# Editing an antibody Fv against glutathione peroxidase

The target is glutathione peroxidase from Bacillota: MSVYDYSVLDKAGKEVGLKEFEGKVLVIANTASKCGFTPQYEGLEALYESFKDQGFSVIAVPANEFLEQEPGTNEEVQSFCKLNYGVTFPVMGKAVVRGEGEIPLFTYLTAQQGFKGFTGEKADFMNSFLNEKFPEFMGDDSIKWNFTKFLINRKGEVIGRFEPTVEPSEMKEAIEAALAE

The starting heavy chain (HC) and light chain (LC), each numbered sequentially, are: VH: DVQLQESGPSLVKPSQTLSLTCSVTGDSINSLQWSWIRKFPGNRLEYMGYVYLPIGDYYNPSLKSRISITRDTSKNQYYLDLNSVTTEDTATYYCANDIGEYWGQGTLVTVSA VL: DIVLTQSPATLSVTPGNSVSLSCRASQSIVFMFHWYQQKSHESPRLLIKYRDERASGIPSRFSGSGSGTDFTLSINSVETEDFGMYFCQQDFNKDITFGGGTKLEIK

Predicted starting complex, target first:
């Protein structure tokens, strides 16, 4: 079983099978336009520009269920990503990544790589915020917030999960290792 | 319900630092962005900046060298410091959450010798 | 800086009539665009968020529309409580600015 058994909808609502990315190392991230972590688009673009010619891509899946921080239409999200952050990697249509309506891709990703806690400088903030406002989130492996990133190897296996508190630049070594195998 | 209340001096001398406090009840300042906006005589609004803790912040470029917005989560308060004020900084200062679902009452600050 | 130009500067209207307030951006923006009302001696109040979504508690006679550089606040059947100042605001790439305001007054 691999990520290639799953699909997402593009900005126009057309089904895109992840098998189209077969052989590439992938970062799959749920995203939002109105989030404190939204500047991570810049770091994700930097990773894409650095590694795309080595068989690497980023796939962003916009999601609105975290405080409605993705209020735009699919077309508006495309414009936002391009104009505000110069994003050139694929940005999909909005999807539900947690809870009722959760798309099978994210059920699979979180089953392959569970939540192991927040790390880094912003971990205390995220723990405090979620335990205060969304305590029900903390008991399982579901997506915790915007900009949760999953690393996929060239065989479609989910080999890493990086919580929002991990900046894209911190993923560089893991991406290089995945590219080398 | 969320409530915001500005406090601080109503009169500041030129070249001094203007320091204001926003006290927040009904929500934690550990979420969303928390802003300072001011209204000049003549009804012009200026967005001064926000803090979005600790993930990011924004300061209006015209104020960037003079402005600081900080917080104390244990008191659920956030603060505005505006250095080197002039009479041009005379305004009503508001604190507000996020995109302004809640605003404080506003506090008039006069900069005068 | 993105400049927001509101027109007209003053709009006189008889209660019961409908009006439209214009806000034009100096360059294209996306959807982080909001409308605020401020009556005399009150704090600003959020009316419309994200171009067209009414804020909590805002009467349905208020509506927002537009995209790119041109945005409109519409008030259907103006009521006496609607008189005051109206401001647009945008956020594009951390360039957050307000328009100069439109004063809505009784004709």
């Amino acid at each position: 079983m691999s990520v290639y058994d799953y699909s997402v909808l593009d900005k126009a609502g057309k089904e895109v099978g992840l098998k189209e990315f077969e052989g590439k190392v992938l970062v799959i991230a749920n995203t939002a336009s109105k989030c404190g972590f939204t500047p991570q688009y810049e770091g994700l673009e930097a990773l894409y520009e650095s590694f795309k010619d080595q068989g690497f891509s980023v796939i962003a899946v916009p999601a609105n269920e975290f405080l409605e921080q993705e209020p735009g239409t699919n077309e508006e999200v495309q414009s936002f990503c391009k104009l505000n952050y110069g994003v050139t990697f694929p940005v999909m249509g909005k999807a539900v990544v947690r809870g009722e309506g959760e798309i099978p891709l994210f059920t699979y990703l979180t089953a392959q790589q569970g939540f192991k806690g927040f790390t880094g400088e912003k971990a205390d903030f995220m723990n405090s915020f979620l335990n205060e406002k969304f305590p029900e989130f903390m008991g399982d492996d579901s997506i915790k917030w915007n900009f949760t990133k999953f690393l996929i190897n060239r065989k479609g296996e989910v080999i890493g999960r990086f919580e929002p508190t991990v900046e894209p630049s911190e993923m560089k070594e893991a991406i290089e290792a995945a590219l080398a195998e | 319900d969320v409530q915001l209340q500005e406090s601080g001096p109503s009169l500041v001398k030129p070249s001094q630092t203007l320091s204001l406090t926003c006290s927040v009840t009904g929500d934690s300042i550990n979420s969303l962005q928390w802003s300072w906006i001011r209204k000049f005589p003549g009804n012009r609004l200026e967005y001064m900046g926000y803090v979005y803790l600790p993930i990011g912040d924004y300061y209006n470029p015209s104020l960037k060298s003079r402005i600081s917005i900080t917080r104390d989560t244990s008191k659920n308060q956030y603060y505005l410091d505006l250095n080197s004020v002039t009479t041009e900084d005379t305004a009503t200062y508001y604190c507000a959450n996020d995109i302004g679902e809640y605003w404080g009452q506003g506090t008039l600050v006069t900069v005068s010798a | 800086d993105i400049v927001l130009t509101q027109s007209p500067a003053t709009l006189s209207v008889t209660p019961g009539n409908s009006v439209s307030l214009s806000c034009r951006a100096s360059q294209s923006i996306v959807f982080m665009f909001h409308w605020y009302q401020q009556k005399s001696h009150e704090s600003p109040r959020l009316l419309i968020k994200y171009r067209d979504e009414r804020a909590s508690g805002i009467p349905s006679r208020f509506s927002g529309s537009g995209s790119g550089t041109d945005f409109t606040l519409s008030i259907n059947s103006v009521e006496t409580e609607d008189f005051g100042m109206y401001f647009c605001q945008q956020d594009f790439n951390k360039d957050i600015t307000f328009g100069g305001g439109t004063k809505l007054e009784i004709k």

All structures and effects described here come from computation, and none has been measured experimentally.

## Trial 1: LC D91E

LC D91E, in CDR-L3, is predicted to be helpful and gives the new working design. Neither acid makes steady contact with the target, but the backbone of nearby LC N93 gains a hydrogen bond to target N84. The longer side chain may act indirectly, by adjusting how the loop sits.

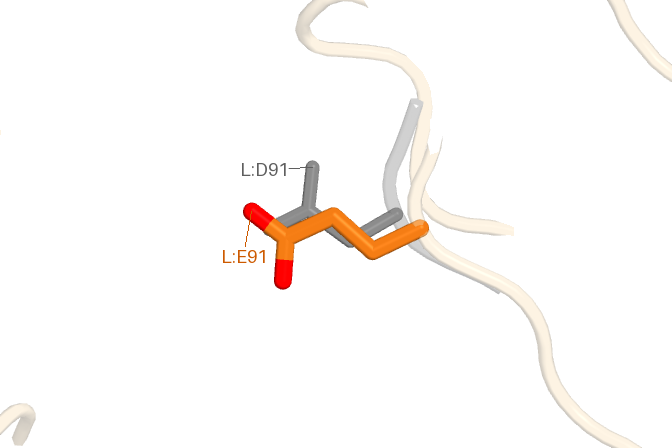
LC D91E, with the old side chain gray and the new one orange; target residues, blue in close-ups, are too distant to appear here. In every panel, a dashed line is a polar contact in that particular model; a bond that most other predictions lack is treated as absent in the text.

## Trial 2: HC P54G and LC N93K

Together, HC P54G and LC N93K are predicted to be advantageous, and both are kept. In CDR-H2, proline rests against target F125, whereas glycine only grazes target K122. In CDR-L3, lysine preserves the backbone hydrogen bond to target N84 and also packs against that residue. Either the added packing or a more flexible CDR-H2 could account for the gain.

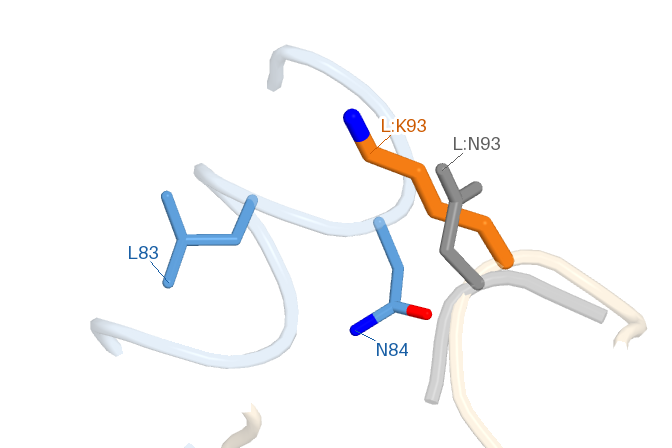
LC N93K beside target L83 and N84.

## Trial 3: HC S28M, S31E and Y52H with LC F31N

Combining HC S28M, S31E and Y52H with LC F31N is predicted to be severely damaging, so the working design stands. Beforehand, HC S28 hydrogen-bonds to target E132, HC S31 meets target F129, and HC Y52 hydrogen-bonds to target Q69 and the G36 backbone. LC F31, in CDR-L1, nestles among target S33, P71, G72, E76 and F80.

The edited Fv cannot be placed reliably on the target, so its contacts are unknown. Losing the well-packed phenylalanine ring is one plausible cause among several.

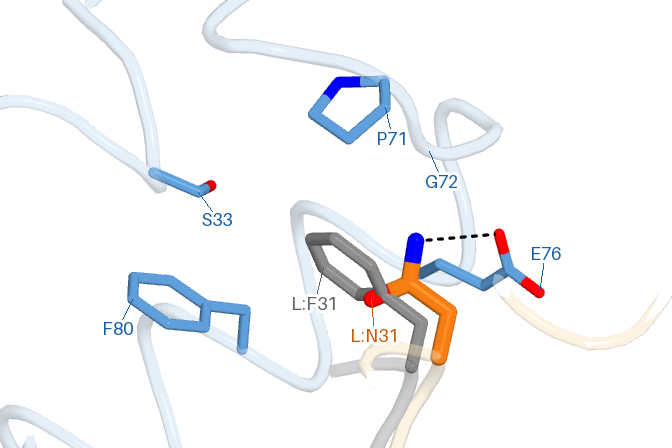
LC F31N with target S33, P71, G72, E76 and F80.

## Trial 4: HC G56R

HC G56R is predicted to be harmless but brings no clear gain, and it is not carried forward. Glycine at this CDR-H2 position has no stable target contact, while arginine reaches target G36 and P39. The new packing may be too modest to repay the cost of ordering a long, flexible side chain.

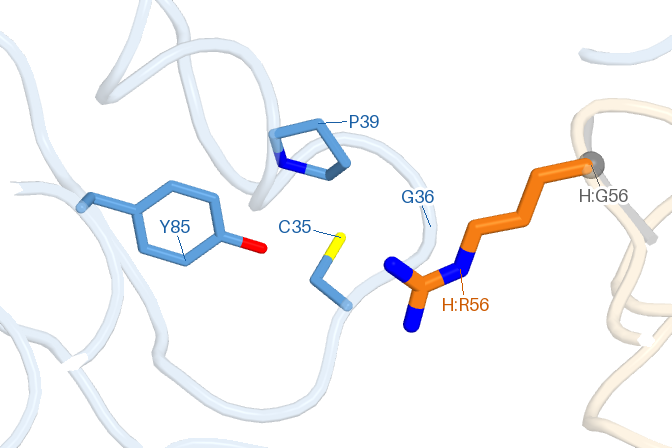
HC G56R near target C35, G36, P39 and Y85.

## Trial 5: HC D27H and LC F31L

The pairing of HC D27H with LC F31L is predicted to be very harmful and is dropped. Histidine removes the negative charge with which HC D27, in CDR-H1, forms a salt bridge to target K133. Leucine remains hydrophobic but lacks the flat ring that LC F31 lays against target P71, F80 and their neighbors. Either loss could matter, and there is no trustworthy model of the new complex to tell them apart.

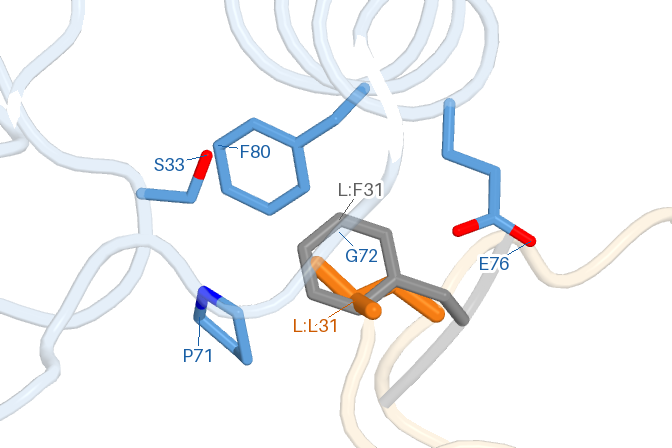
LC F31L among target S33, P71, G72, E76 and F80.

## Trial 6: HC G54L and LC M32Y

HC G54L with LC M32Y is predicted to be highly damaging, and neither is kept. In the working design, HC G54 lightly brushes target K122, and LC M32 of CDR-L1 lies against target S33 and K34. Both replacements add bulk, so crowding is a reasonable guess, although the new binding geometry is too uncertain to confirm it.

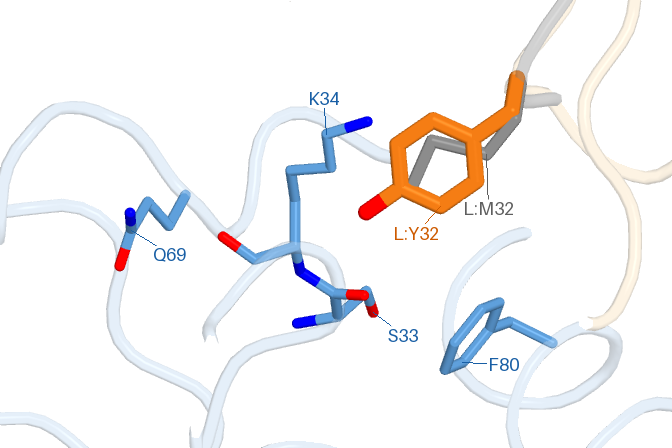
LC M32Y with target S33, K34, Q69 and F80.

## Trial 7: HC Y52D and L53G

The neighboring CDR-H2 edits HC Y52D and L53G are predicted to be helpful and enter the working design. Tyrosine packs against target C35 and G36 and hydrogen-bonds to target Q69 and the G36 backbone, whereas aspartate only skims G36. Glycine likewise gives up most of leucine's contact with target F125. Since contacts are lost, they do not explain the improvement.

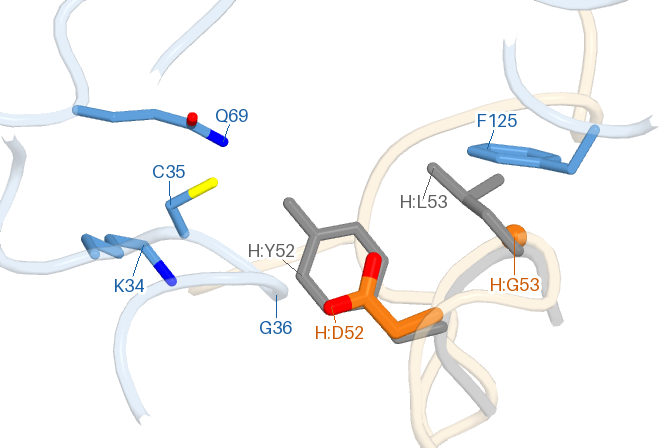
HC Y52D and L53G with target K34, C35, G36, Q69 and F125.

## Trial 8: HC G56R and Y58V

Made together, HC G56R and Y58V are predicted to be advantageous, and both are adopted. Arginine again lies against target G36 and P39, but now it also hydrogen-bonds to the G36 backbone, as does HC D52. Having no side chain, a target glycine leaves its backbone accessible to such partners. HC position 58 makes no steady contact before or after.

The contrast with trial 4 suggests that arginine benefits from the remodelled loop, though the valine may also contribute.

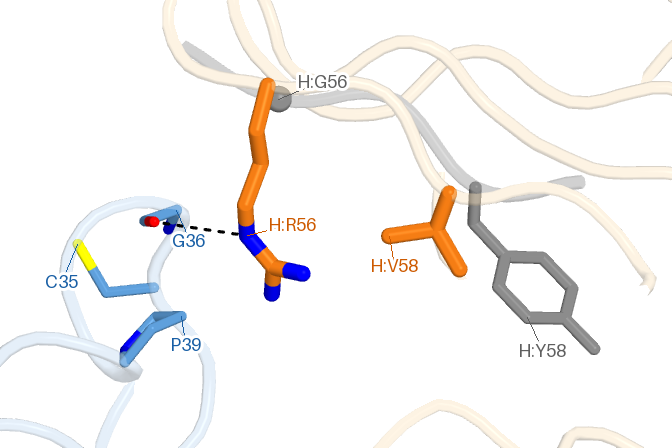
HC G56R and Y58V near target C35, G36 and P39.

## Trial 9: HC D52Y

Restoring tyrosine with HC D52Y is predicted to be harmful, so aspartate stays. Tyrosine recovers its former contacts with target C35, G36 and Q69, but HC R56 loses its hydrogen bond to the G36 backbone. HC N30 trades a hydrogen bond to target E132 for packing against target F125, and HC R71 loses contact with F125.

This single edit shows that aspartate is favored in the present loop, probably because the smaller residue lets other binder residues settle into their own contacts.

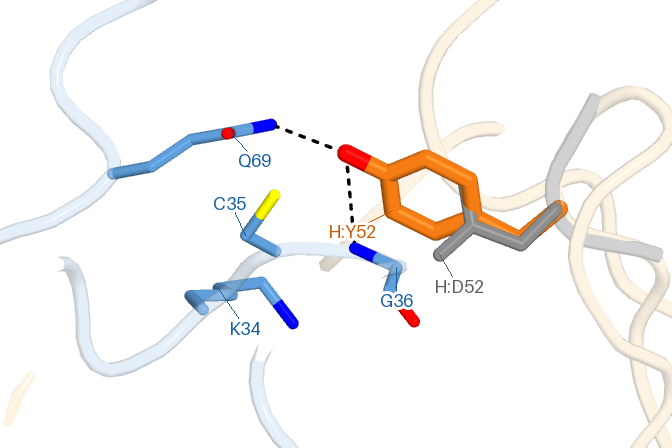
HC D52Y beside target K34, C35, G36 and Q69.

## Trial 10: HC I29V with LC R51K, R54S and K94E

As a set, HC I29V and LC R51K, R54S and K94E are predicted to be helpful, and all join the working design. Among the edited sites, only LC position 51, in CDR-L2, steadily contacts the target, and lysine there maintains arginine's salt bridge to target E76. Elsewhere, LC K93 gains packing against target Y85. The benefit may come from small loop adjustments, but it cannot be assigned to any one edit.

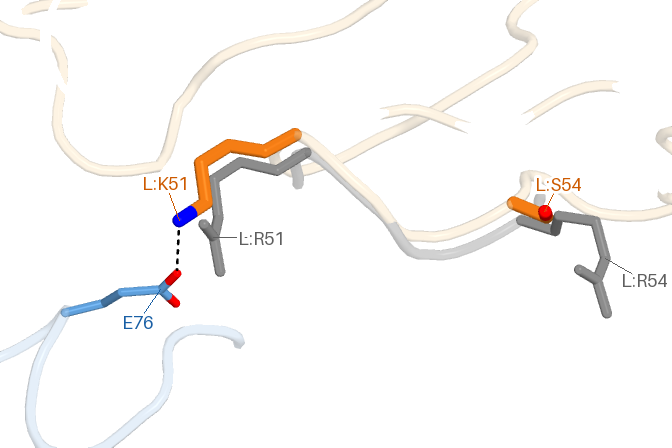
LC R51K and R54S with target E76.

## Trial 11: LC F31E and F92A

LC F31E and F92A are jointly predicted to be very damaging and are discarded. Glutamate still touches target E76 but gives up the ring's contacts with target P71, G72 and F80. It also brings a negative charge close to target E70 and E76, where repulsion is likely.

In CDR-L3, phenylalanine covers target L83 and N84, while alanine hardly reaches N84. LC V30 also loses contact with target L83, and the LC K93 backbone loses its hydrogen bond to target N84.

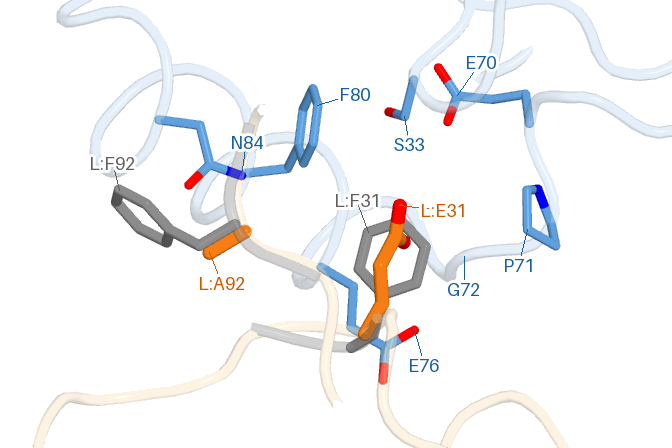
LC F31E and F92A with target S33, E70, P71, G72, E76, F80 and N84.

## Trial 12: LC M32E and F92Y

LC M32E plus F92Y is predicted to be harmful, leaving the working design unchanged. Glutamate forms a salt bridge with target K34 but loses methionine's contact with target S33. Tyrosine still meets target N84 and hydrogen-bonds to the target L83 backbone instead of packing against L83.

Nearby, LC V30 parts from target L83, and LC F31 exchanges target G72 for S33. LC K93 now bonds to the backbone of target N84 and loses the bond made through its own backbone. The new polar contacts may not repay the lost packing and the cost of shedding water.

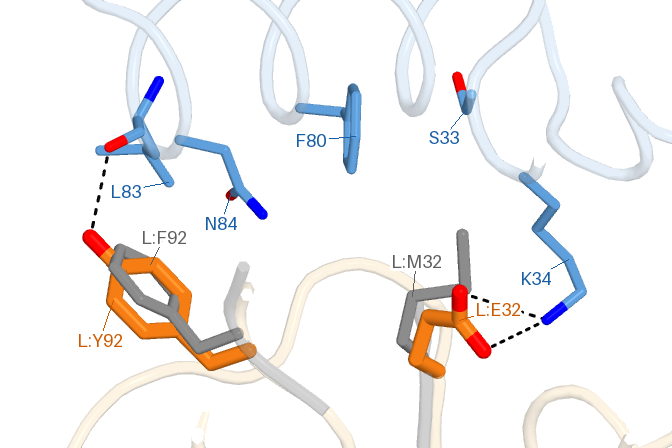
LC M32E and F92Y with target S33, K34, F80, L83 and N84.

## Trial 13: HC D27E and LC Y50W

HC D27E and LC Y50W are predicted to be tolerated, with essentially no net change, and are not retained. Glutamate keeps the salt bridge to target K133, and tryptophan, in CDR-L2, rests against target K34 and P71 as tyrosine does. LC M32 gains contact with target F80 and LC E91 gains a salt bridge to target K34, without evident benefit. Preserving the charge at one site and an aromatic ring at the other appears sufficient.

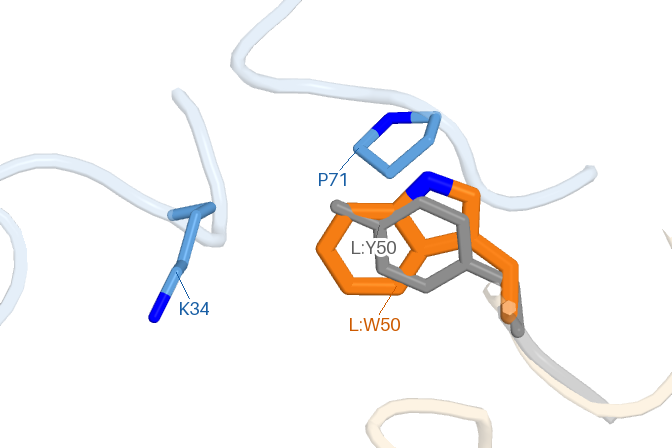
LC Y50W beside target K34 and P71.

## Trial 14: HC R56L with LC E53Q, K93G and D95S

The combination of HC R56L with LC E53Q, K93G and D95S is predicted to be damaging and is set aside. Leucine still touches target G36 but loses arginine's hydrogen bond there and its contact with target P39. Glycine retains the backbone hydrogen bond to target N84, yet forfeits lysine's salt bridge to target E42 and its packing against target N84 and Y85.

LC Q53 hydrogen-bonds to the backbone of target P71, a residue that glutamate only grazes, and LC position 95 has no steady contact either way. Losing the long basic side chains plausibly outweighs the new bond.

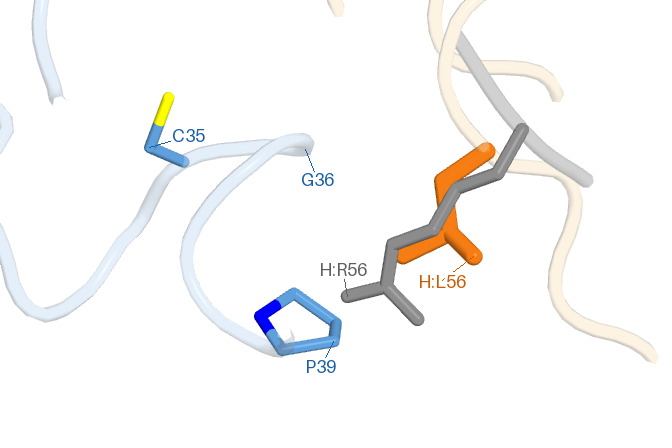
HC R56L near target C35, G36 and P39.

## The resulting design

The best design overall is the one from trial 10, which is predicted to be far better than the start and has a confidently modelled interface. It carries HC I29V, Y52D, L53G, P54G, G56R and Y58V, along with LC R51K, R54S, D91E, N93K and K94E.

Its sequences are: VH: DVQLQESGPSLVKPSQTLSLTCSVTGDSVNSLQWSWIRKFPGNRLEYMGYVDGGIRDVYNPSLKSRISITRDTSKNQYYLDLNSVTTEDTATYYCANDIGEYWGQGTLVTVSA VL: DIVLTQSPATLSVTPGNSVSLSCRASQSIVFMFHWYQQKSHESPRLLIKYKDESASGIPSRFSGSGSGTDFTLSINSVETEDFGMYFCQQEFKEDITFGGGTKLEIK

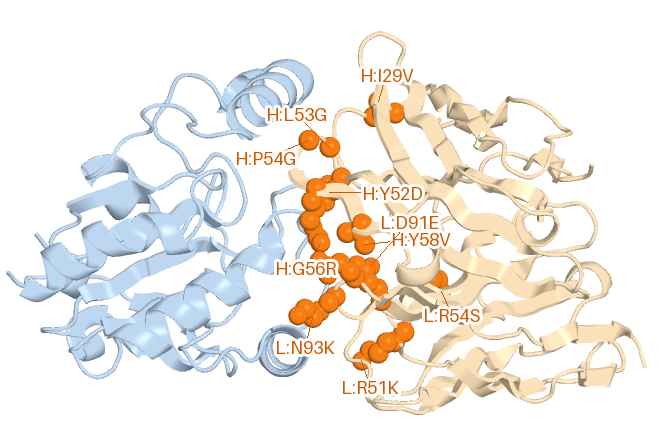
The whole final complex, with the target pale blue, the binder pale orange and side chains that differ from the start as orange spheres.

## What this target wants from a binder

On the light chain, the predictions favor hydrophobic packing supported by positive charges. LC F31 covers target P71, G72, E76 and F80, while LC V30 and F92 meet the target helix around L83. LC M32 and an aromatic residue at LC position 50 lie against target K34. A basic residue at LC position 51 pairs with target E76, and LC K93 reaches target E42, N84 and Y85.

On the heavy chain, they favor acids at positions 27 and 98, opposite target K133 and K34 respectively, and small polar residues at positions 28 and 30 for target E132 and S128. The preferred CDR-H2 is glycine-rich, with HC D52 and R56 bonding to the target G36 backbone and hydrophobic HC I55 against target F37 and F125.

The predictions argue against returning tyrosine to HC position 52 in that loop. Less directly, because the edits come in groups, they also discourage replacing LC F31, M32 or F92, placing an acid near target E70 and E76, and removing the basic side chains of HC R56 and LC K93. An added hydrogen bond or salt bridge is no assurance of better predicted binding, especially when neighboring contacts are lost in exchange.